# A minibinder on the DnaD domain-containing protein from Aeribacillus

The surface covered by this 63-residue minibinder had two parts: an exposed strand with its neighbor, and a largely hydrophobic patch formed by the adjoining helices.

Target sequence: MLTNELNPSFYEHRNAQYFSLPLYIFNNEYKKDHHESIIEQHLHKNVKNRYFQVPEFVFKEFAKGNLSEVCVWILLTCFYLLHINKRNGFSEGEILQLVMEARKKTCSYPSLKKCFKHCVAELKRSGWIEQKNRLIFLKIF

Starting binder: PVFSDAEVDRSLSFFDDEDKKEARELLEEAEKEFPGLSEDEQKSRAATALLNIALELARRSAQ

Predicted structure:
């Protein structure tokens, strides 16, 4: 019983190393609206809960030129939301809003919004995400 | 500094010590423009700067 169809799990677990990025990357007014529970506040005092995990492969593909900076930000936002919500599946609007707010001091909003659809399409083509019912799902984590 | 050396090392765990030292220096330089900002804004900007530094270090290590 050996088929190539069983190998997707190997690709998903290649380089099982992660960067730990501070939650403060998304410390803006939109993020504050999502951190209301007292329990969540106590979790942020714990060092392990001050970070979210992003596969090292994201940075490697960026370094190779296979991911644009906006593609990286979309993926970072997805991994952030996965950590916060504890579930996969994110609206495009939520992703776009978080990326815009996190980058507002380094990127113009019209430039970012213009390329967002192209970047989502590229991430789908490359196998990083899939999209169903207007929700974006991470495929690699 | 906004982040401790340990926190910077955690975010850059896969880079060598020379790159980590450079990252700390770049982060400290960026933080010189933070006085007058709220604590939350300082942390947000420092975290974004750290991310941008990590992206640049990854690019250099791939070459």
């Amino acid at each position: 019983m050996l088929t190539n169809e069983l190998n997707p799990s190997f690709y998903e677990h290649r380089n099982a190393q992660y960067f730990s990025l501070p939650l403060y990357i998304f410390n803006n007014e939109y993020k504050k609206d999502h951190h209301e529970s007292i329990i969540e506040q106590h979790l942020h005092k714990n060092v392990k809960n001050r970070y979210f995990q992003v596969p090292e492969f994201v940075f490697k593909e960026f370094a190779k030129g296979n991911l644009s900076e906006v593609c990286v930000w979309i993926l970072l936002t997805c991994f952030y939301l996965l950590h916060i919500n504890k579930r996969n599946g994110f609206s495009e609007g939520e992703i776009l809003q978080l990326v815009m707010e996190a980058r507002k001091k380094t990127c113009s909003y019209p430039s970012l919004k213009k390329c967002f659809k192209h970047c989502v399409a590229e991430l789908k083509r490359s196998g990083w995400i899939e999209q169903k019912n207007r929700l974006i799902f991470l495929k690699i984590f | 500094p906004v982040f401790s050396d340990a926190e910077v090392d955690r975010s850059l765990s896969f880079f060598d010590d020379e790159d980590k030292k450079e990252a700390r220096e770049l982060l400290e330089e960026a933080e010189k423009e933070f006085p007058g900002l709220s604590e939350d804004e300082q942390k947000s900007r420092a975290a974004t700067a750290l991310l941008n530094i990590a992206l640049e270090l990854a690019r250099r290590s791939a070459q």

The binder's helix 1 and the following loop lay along target residues Q17 to P22, while its helix 3 crossed target I25, F59, F62 and W73. Each trial mutated the current lead, initially the starting binder. All structures and binding effects here are model predictions, and experiments might show something different.

## The hydrophobic patch and the strand edge

Trial 1 made L51V, shortening a leucine that sat among target L21, I25, F59, W73 and L76. With this mutation, predicted binding held steady, and the lead was unchanged. Valine kept the target's L21, I25 and W73 but fell short of F59 and L76, so a smaller aliphatic side chain apparently sufficed.

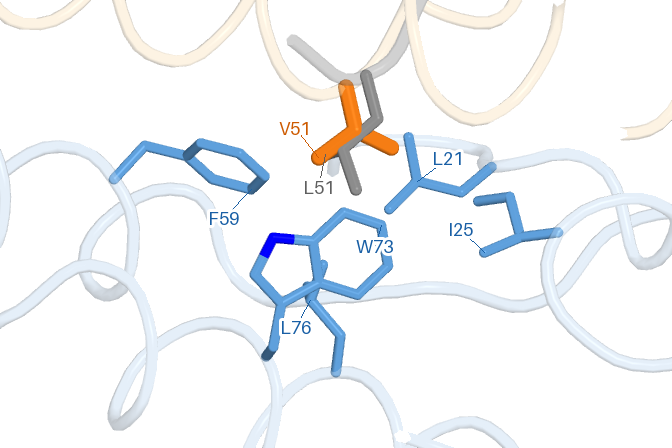
Binder L51V among target L21, I25, F59, W73 and L76, with the old side chain gray, the new one orange and target residues blue. Throughout, dashed lines are the polar contacts of just the one model drawn; only those that persist from model to model count as bonds in the text.

Trial 2 combined R10K, S11N and F14I. The arginine had rested on target S20 and Y51, the serine had hydrogen-bonded to the target's S20 backbone, and the phenylalanine had covered target Q17, Y18 and F19. The binder bearing all three underperformed the current lead in the predictions and was dropped. It had no reliable docked position, and no single mutation could be blamed.

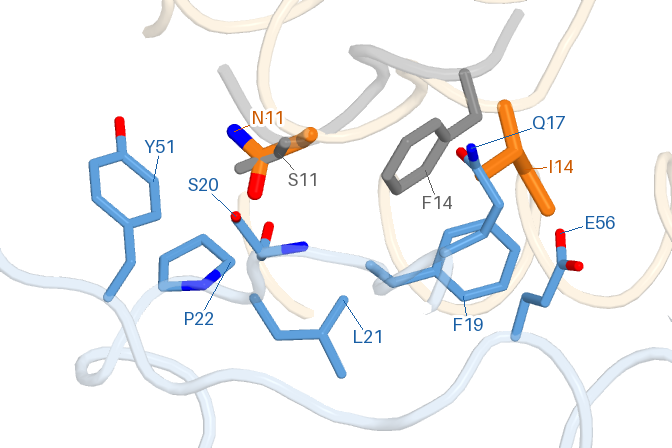
Binder F14I and S11N near target Q17, F19, S20 and Y51.

Trial 3 brought together K43D, S44Q and L55Y. The original residues had, respectively, leaned on target Y24, hydrogen-bonded to the backbone of target Y24 and N27, and contacted target F59 and F62. Against the current lead, this variant ranked far lower for predicted binding and was discarded. Its placement was uncertain; the reversed charge, the lengthened polar side chain or the bulky ring could each have contributed.

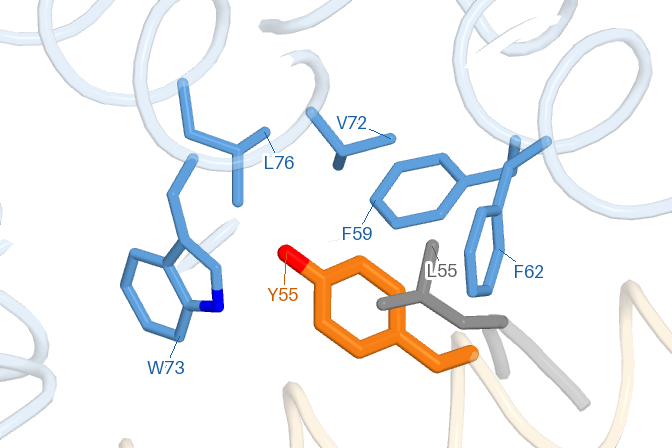
Binder L55Y beside target F59, F62, V72, W73 and L76.

Trial 4 changed only the leucine on target F59 and F62, with L55I. In the modelling, this appeared to compromise binding, and leucine stayed. No dependable complex emerged. Since the two residues are isomers, shape probably mattered: isoleucine branches next to the backbone, which alters its fit and suits a helix less well.

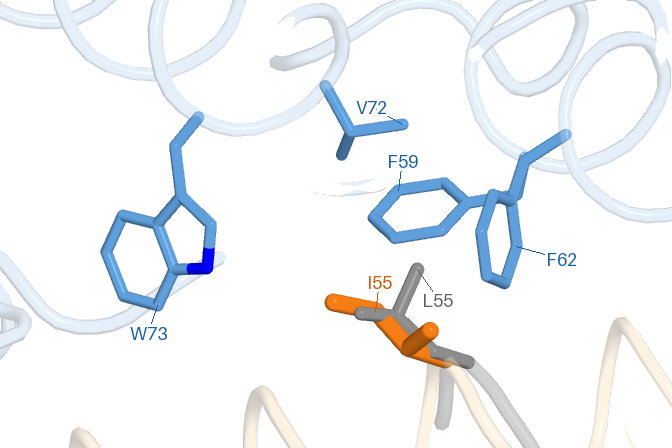
Binder L55I beside target F59, F62, V72 and W73.

## The center of helix 3 and the flank of helix 1

Trial 5 made T48I, replacing a threonine that touched target W73. By the prediction, this variant may well have bound more tightly than the current lead, and it took over that role. Isoleucine contacted target I25 and A102. It kept threonine's branching while exchanging the hydroxyl for hydrocarbon, which likely suited these nonpolar neighbors.

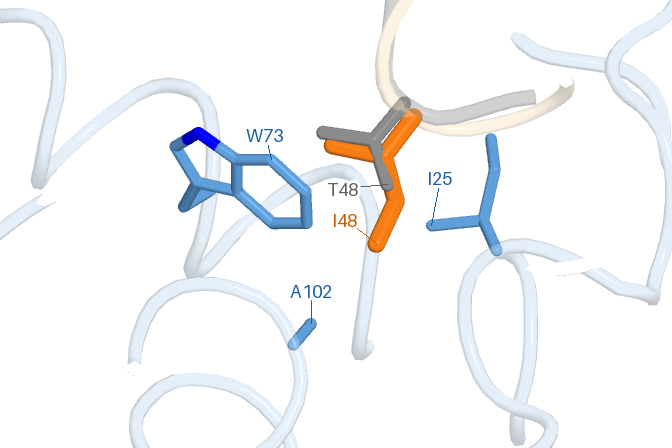
Binder T48I with target I25, W73 and A102.

Trial 6 combined A47N, L51M and R59V. The alanine had nestled against target P22, Y24 and I25, the leucine had occupied the hydrophobic patch, and the arginine had lain on target F62. With these in place, modelled binding was much worse, and none was kept. The binder could not be placed with confidence. Crowding by the polar asparagine was one possible cause, though it was not isolated.

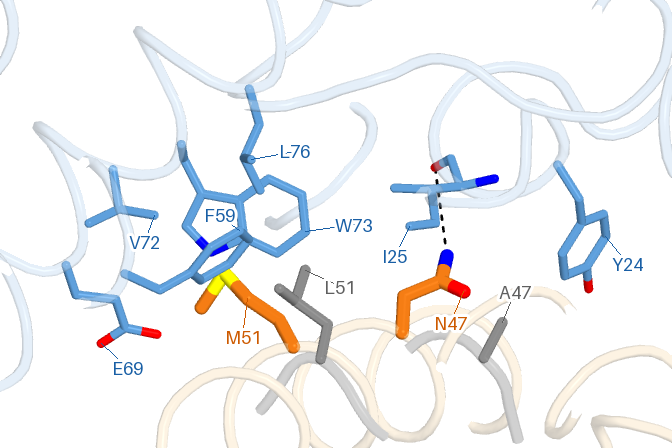
Binder L51M and A47N near target Y24, I25, F59, W73 and L76.

Trial 7 made E7W in helix 1, where the lead's glutamate formed a salt bridge with target R50 and touched target Y51. With tryptophan, predicted binding weakened sharply, so glutamate remained. There was no trustworthy pose to inspect, but the mutation necessarily removed the charge pairing and may have added more bulk than the site could take.

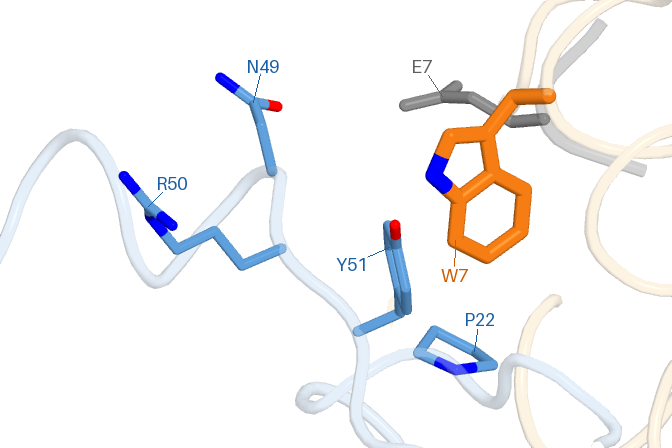
Binder E7W near target P22, N49, R50 and Y51.

## The loop along the strand and the pocket by target I25

Trial 8 made F14P, replacing the loop phenylalanine that covered target Q17, Y18 and F19. The binder bearing proline far outperformed the current lead in the predictions and replaced it. Proline kept those contacts and added target E56. Binder S11 gained a backbone-to-backbone hydrogen bond with target S20, binder S13 bonded to the target's Y18 backbone, and binder L12 met target F19.

Meanwhile, binder E7 and R10 stopped packing against target Y51, and R10 largely left target S20. Proline restricts backbone rotation, so it probably held the loop in a shape that paired with the strand.

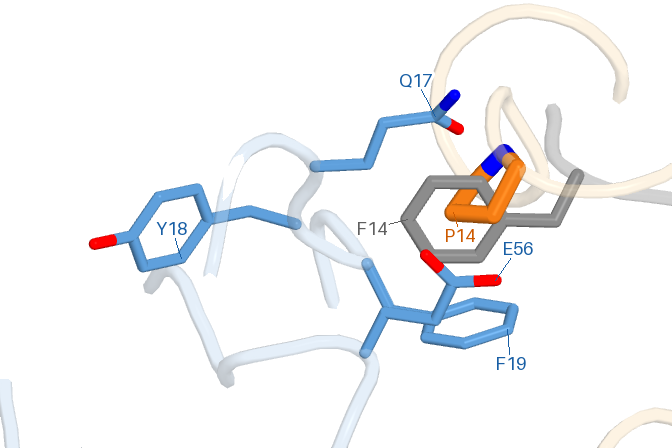
Binder F14P against target Q17, Y18, F19 and E56.

Trial 9 made I48F, enlarging the isoleucine that now rested on target I25. Compared with the current lead, it ranked far lower for predicted binding and was rejected. No convincing pose was found. Taken with the threonine result, this suggested a pocket that welcomed hydrocarbon but lacked room for an aromatic ring.

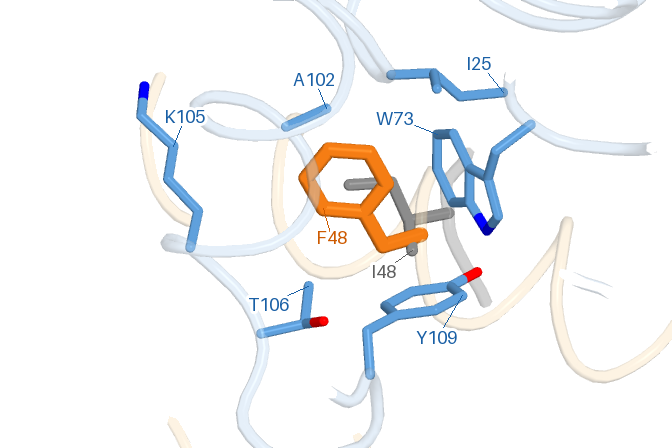
Binder I48F near target I25, W73, A102, K105, T106 and Y109.

Trial 10 made P14N, exchanging the proline that touched target Q17, Y18, F19 and E56. The calculations indicated that this compromised binding, so proline stayed. Asparagine hydrogen-bonded to the target's Y18 backbone and contacted its F19, but the strand contacts that binder S11, L12 and S13 had gained with proline disappeared. One new bond seemed a poor trade for a well-ordered loop.

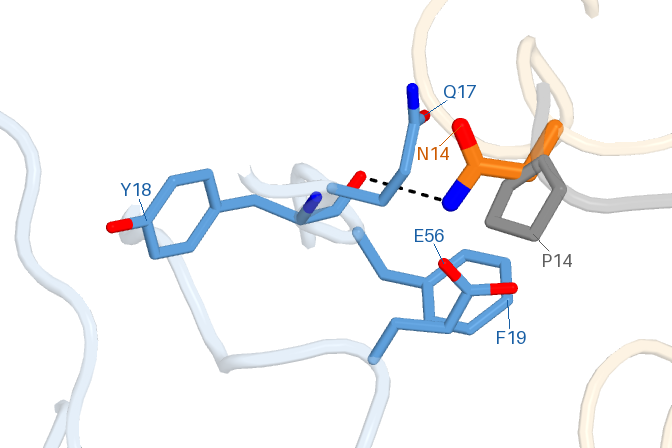
Binder P14N with target Q17, Y18, F19 and E56.

Trial 11 made L12Y, changing a leucine that lay on target F19. In the model, this variant may well have bound as tightly as the current lead, which was retained. Tyrosine touched the same target ring, and binder A54 also reached it. The position apparently accepted either an aliphatic or an aromatic partner.

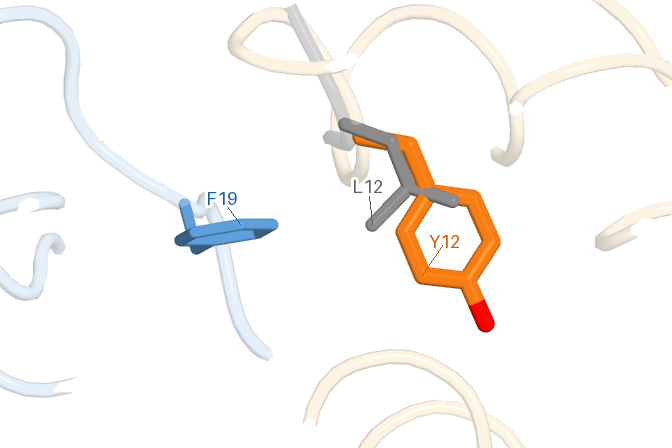
Binder L12Y beside target F19.

Trial 12 returned to the proline facing target Q17, Y18, F19 and E56, with P14S. The resulting binder was predicted to bind much worse and was set aside. Serine only grazed target F19 and E56, and the same strand contacts from binder S11, L12 and S13 were lost. It likely fared worse than asparagine because it lacked proline's rigidity and offered almost no contact in return.

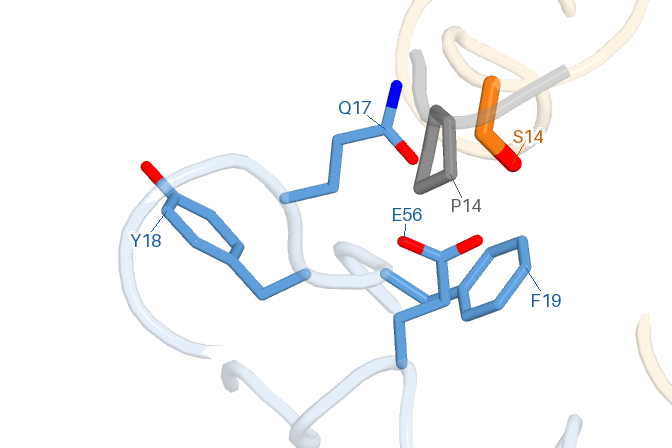
Binder P14S near target Q17, Y18, F19 and E56.

## The rim of the interface

Trial 13 made A58Y, at an alanine that only brushed target F59 and A63. With tyrosine, predicted binding weakened greatly, and alanine was kept. The ring contacted target E56, F59 and K60 and hydrogen-bonded to that glutamate. Despite some gains elsewhere, binder S11 lost its backbone pairing, binder S13 its hydrogen bond, and binder P14 its contact with target Q17. The added bulk probably displaced the loop from the strand.

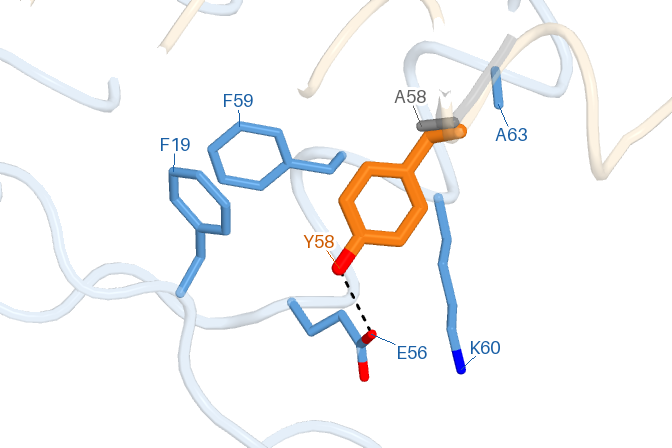
Binder A58Y near target F19, E56, F59, K60 and A63.

Trial 14 made R45Y, removing a positive charge that sat close to target K105. The binder bearing it performed like the current lead in the predictions and was not adopted. Tyrosine lay against the lysine. Any repulsion relieved was presumably small, perhaps because both charges had been exposed to water.

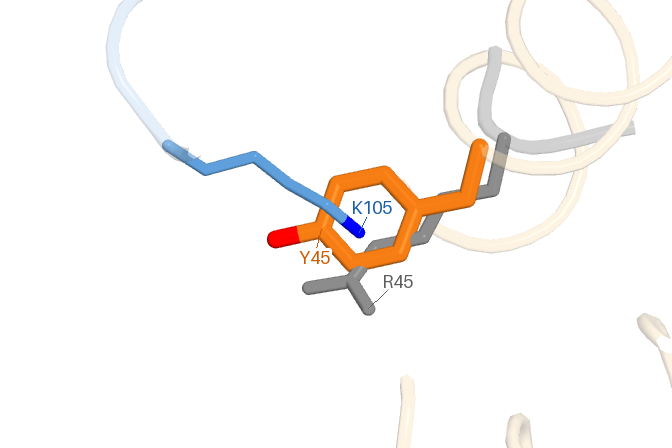
Binder R45Y beside target K105.

Trial 15 combined R10Y, S13A and S44H. The arginine had been making only glancing contact with target S20, while binder S13 and S44 hydrogen-bonded to the backbones of target Y18 and Y24, respectively. Benchmarked against the current lead, this variant ranked higher for predicted binding, and all three mutations were carried forward.

The new tyrosine lay against target S20, K48 and Y51 and hydrogen-bonded to target Q53. Histidine bonded to the backbone of target Y24 and I25, and binder I48 gained target W73. Alanine gave up the serine's bond and only skimmed target Q17 and Y18. The added contacts plausibly outweighed that loss, but the credit could not be divided among the mutations.

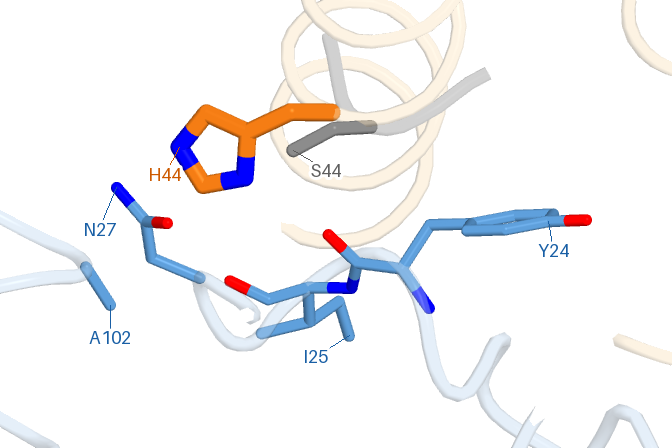
Binder S44H with target Y24, I25, N27 and A102.

## Helix 3 beside target P22 and F62

Trial 16 made A47E, at the alanine tucked against target P22, Y24 and I25. In the modelling, this appeared to compromise binding severely, and it was dropped. Glutamate kept target P22 and Y24 but lost I25. Binder F3, E7 and Y10 also lost contacts with target Y24, Y51 and K48, respectively. A larger, charged side chain probably fitted this snug nonpolar site badly, consistent with the earlier variant containing asparagine here.

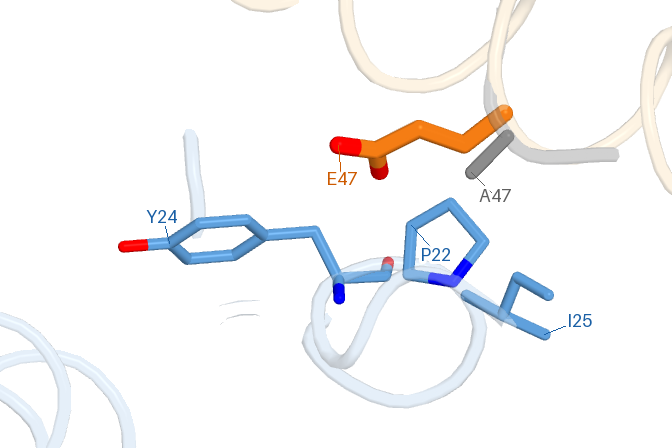
Binder A47E against target P22, Y24 and I25.

Trial 17 made L50A, trimming a leucine that contacted target P22. As computed, this variant may well have bound far less tightly than the current lead, so leucine stayed. Alanine made no lasting target contact. Binder E7 and Y10 picked up target V47, but binder P14 lost target Y18 and E56, and the salt bridge from binder E41 to target K105 broke. Such distant changes suggested that the leucine helped seat the whole binder.

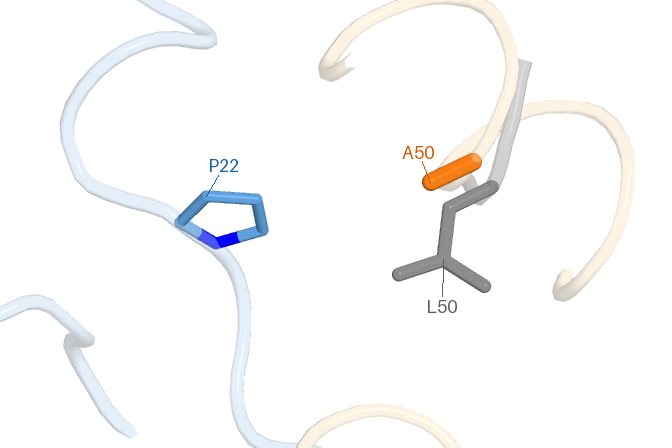
Binder L50A near target P22.

Trial 18 made R59F, replacing the arginine lying on target F62. With phenylalanine in place, the binder plausibly had the same predicted affinity, and the lead stood. The ring made only slight contact with target F62 and A63, so its hydrophobic surface apparently went largely unused.

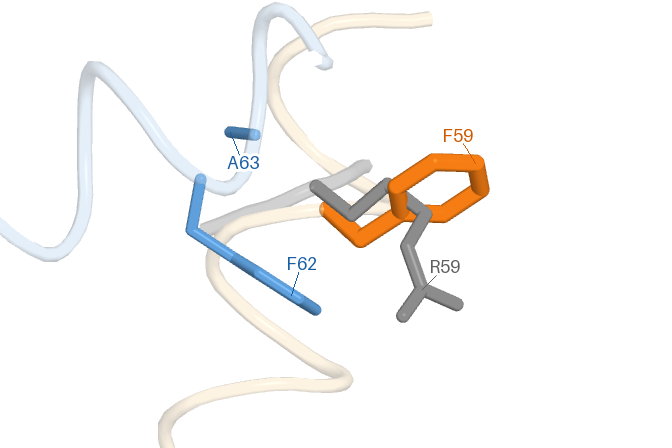
Binder R59F near target F62 and A63.

Trial 19 made N52D, at an asparagine with no persistent target contact. With aspartate, predicted binding held steady, and the mutation was not kept. The new charge lay near target E69, while binder H44 gained packing and a backbone hydrogen bond with target A102. These effects may have cancelled, or both may have been minor.

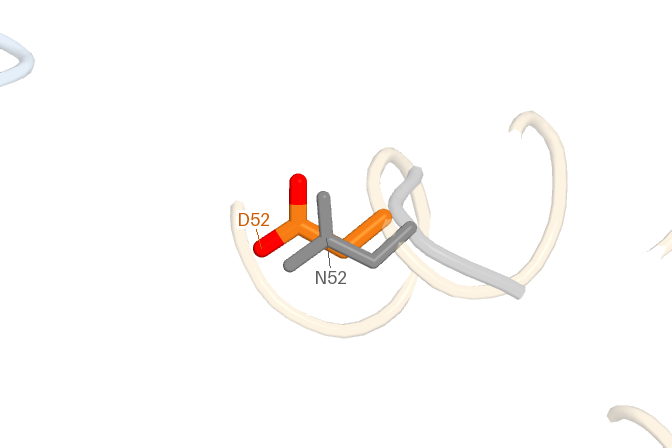
Binder N52D, with no target residue close enough to be drawn.

## What this target asks of a binder

The best design carried R10Y, S13A, F14P, S44H and T48I. It was predicted to bind far better than the starting binder, with a confidently modelled interface.

Final binder: PVFSDAEVDYSLAPFDDEDKKEARELLEEAEKEFPGLSEDEQKHRAAIALLNIALELARRSAQ

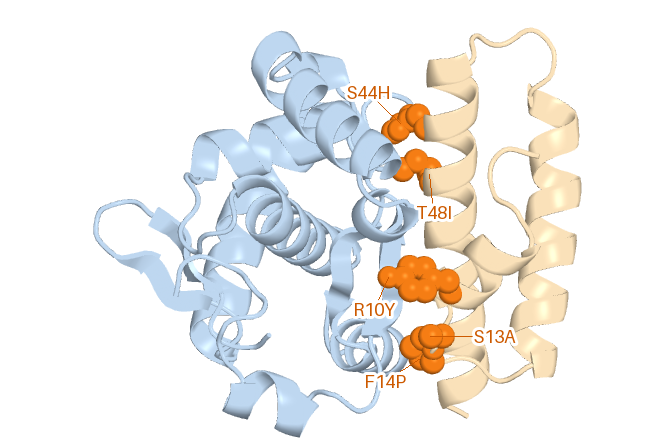
The final complex, with the target pale blue, the binder pale orange and side chains that differ from the start shown as orange spheres.

Along the target's strand, the predictions favored proline at binder position 14, which appeared to support backbone pairing between binder S11 and target S20. They also favored keeping binder E7 opposite target R50. Binder Y10 and H44 added packing and hydrogen bonds, though their benefit was seen only as a group with A13.

On the hydrophobic patch, the predictions favored closely sized nonpolar side chains from helix 3: alanine at 47, isoleucine at 48, leucine at 50 and 55, leucine or valine at 51, and alanine at 58. Binder positions 12, 45, 52 and 59 each tolerated the single mutation tested alone there.

The predictions argued against aromatic bulk at binder positions 7, 48 and 58, glutamate at 47, isoleucine at 55, truncation at 50, and flexible polar replacements for the loop proline. New local contacts did not pay off when they came at the cost of the binder's backbone pairing with the target strand.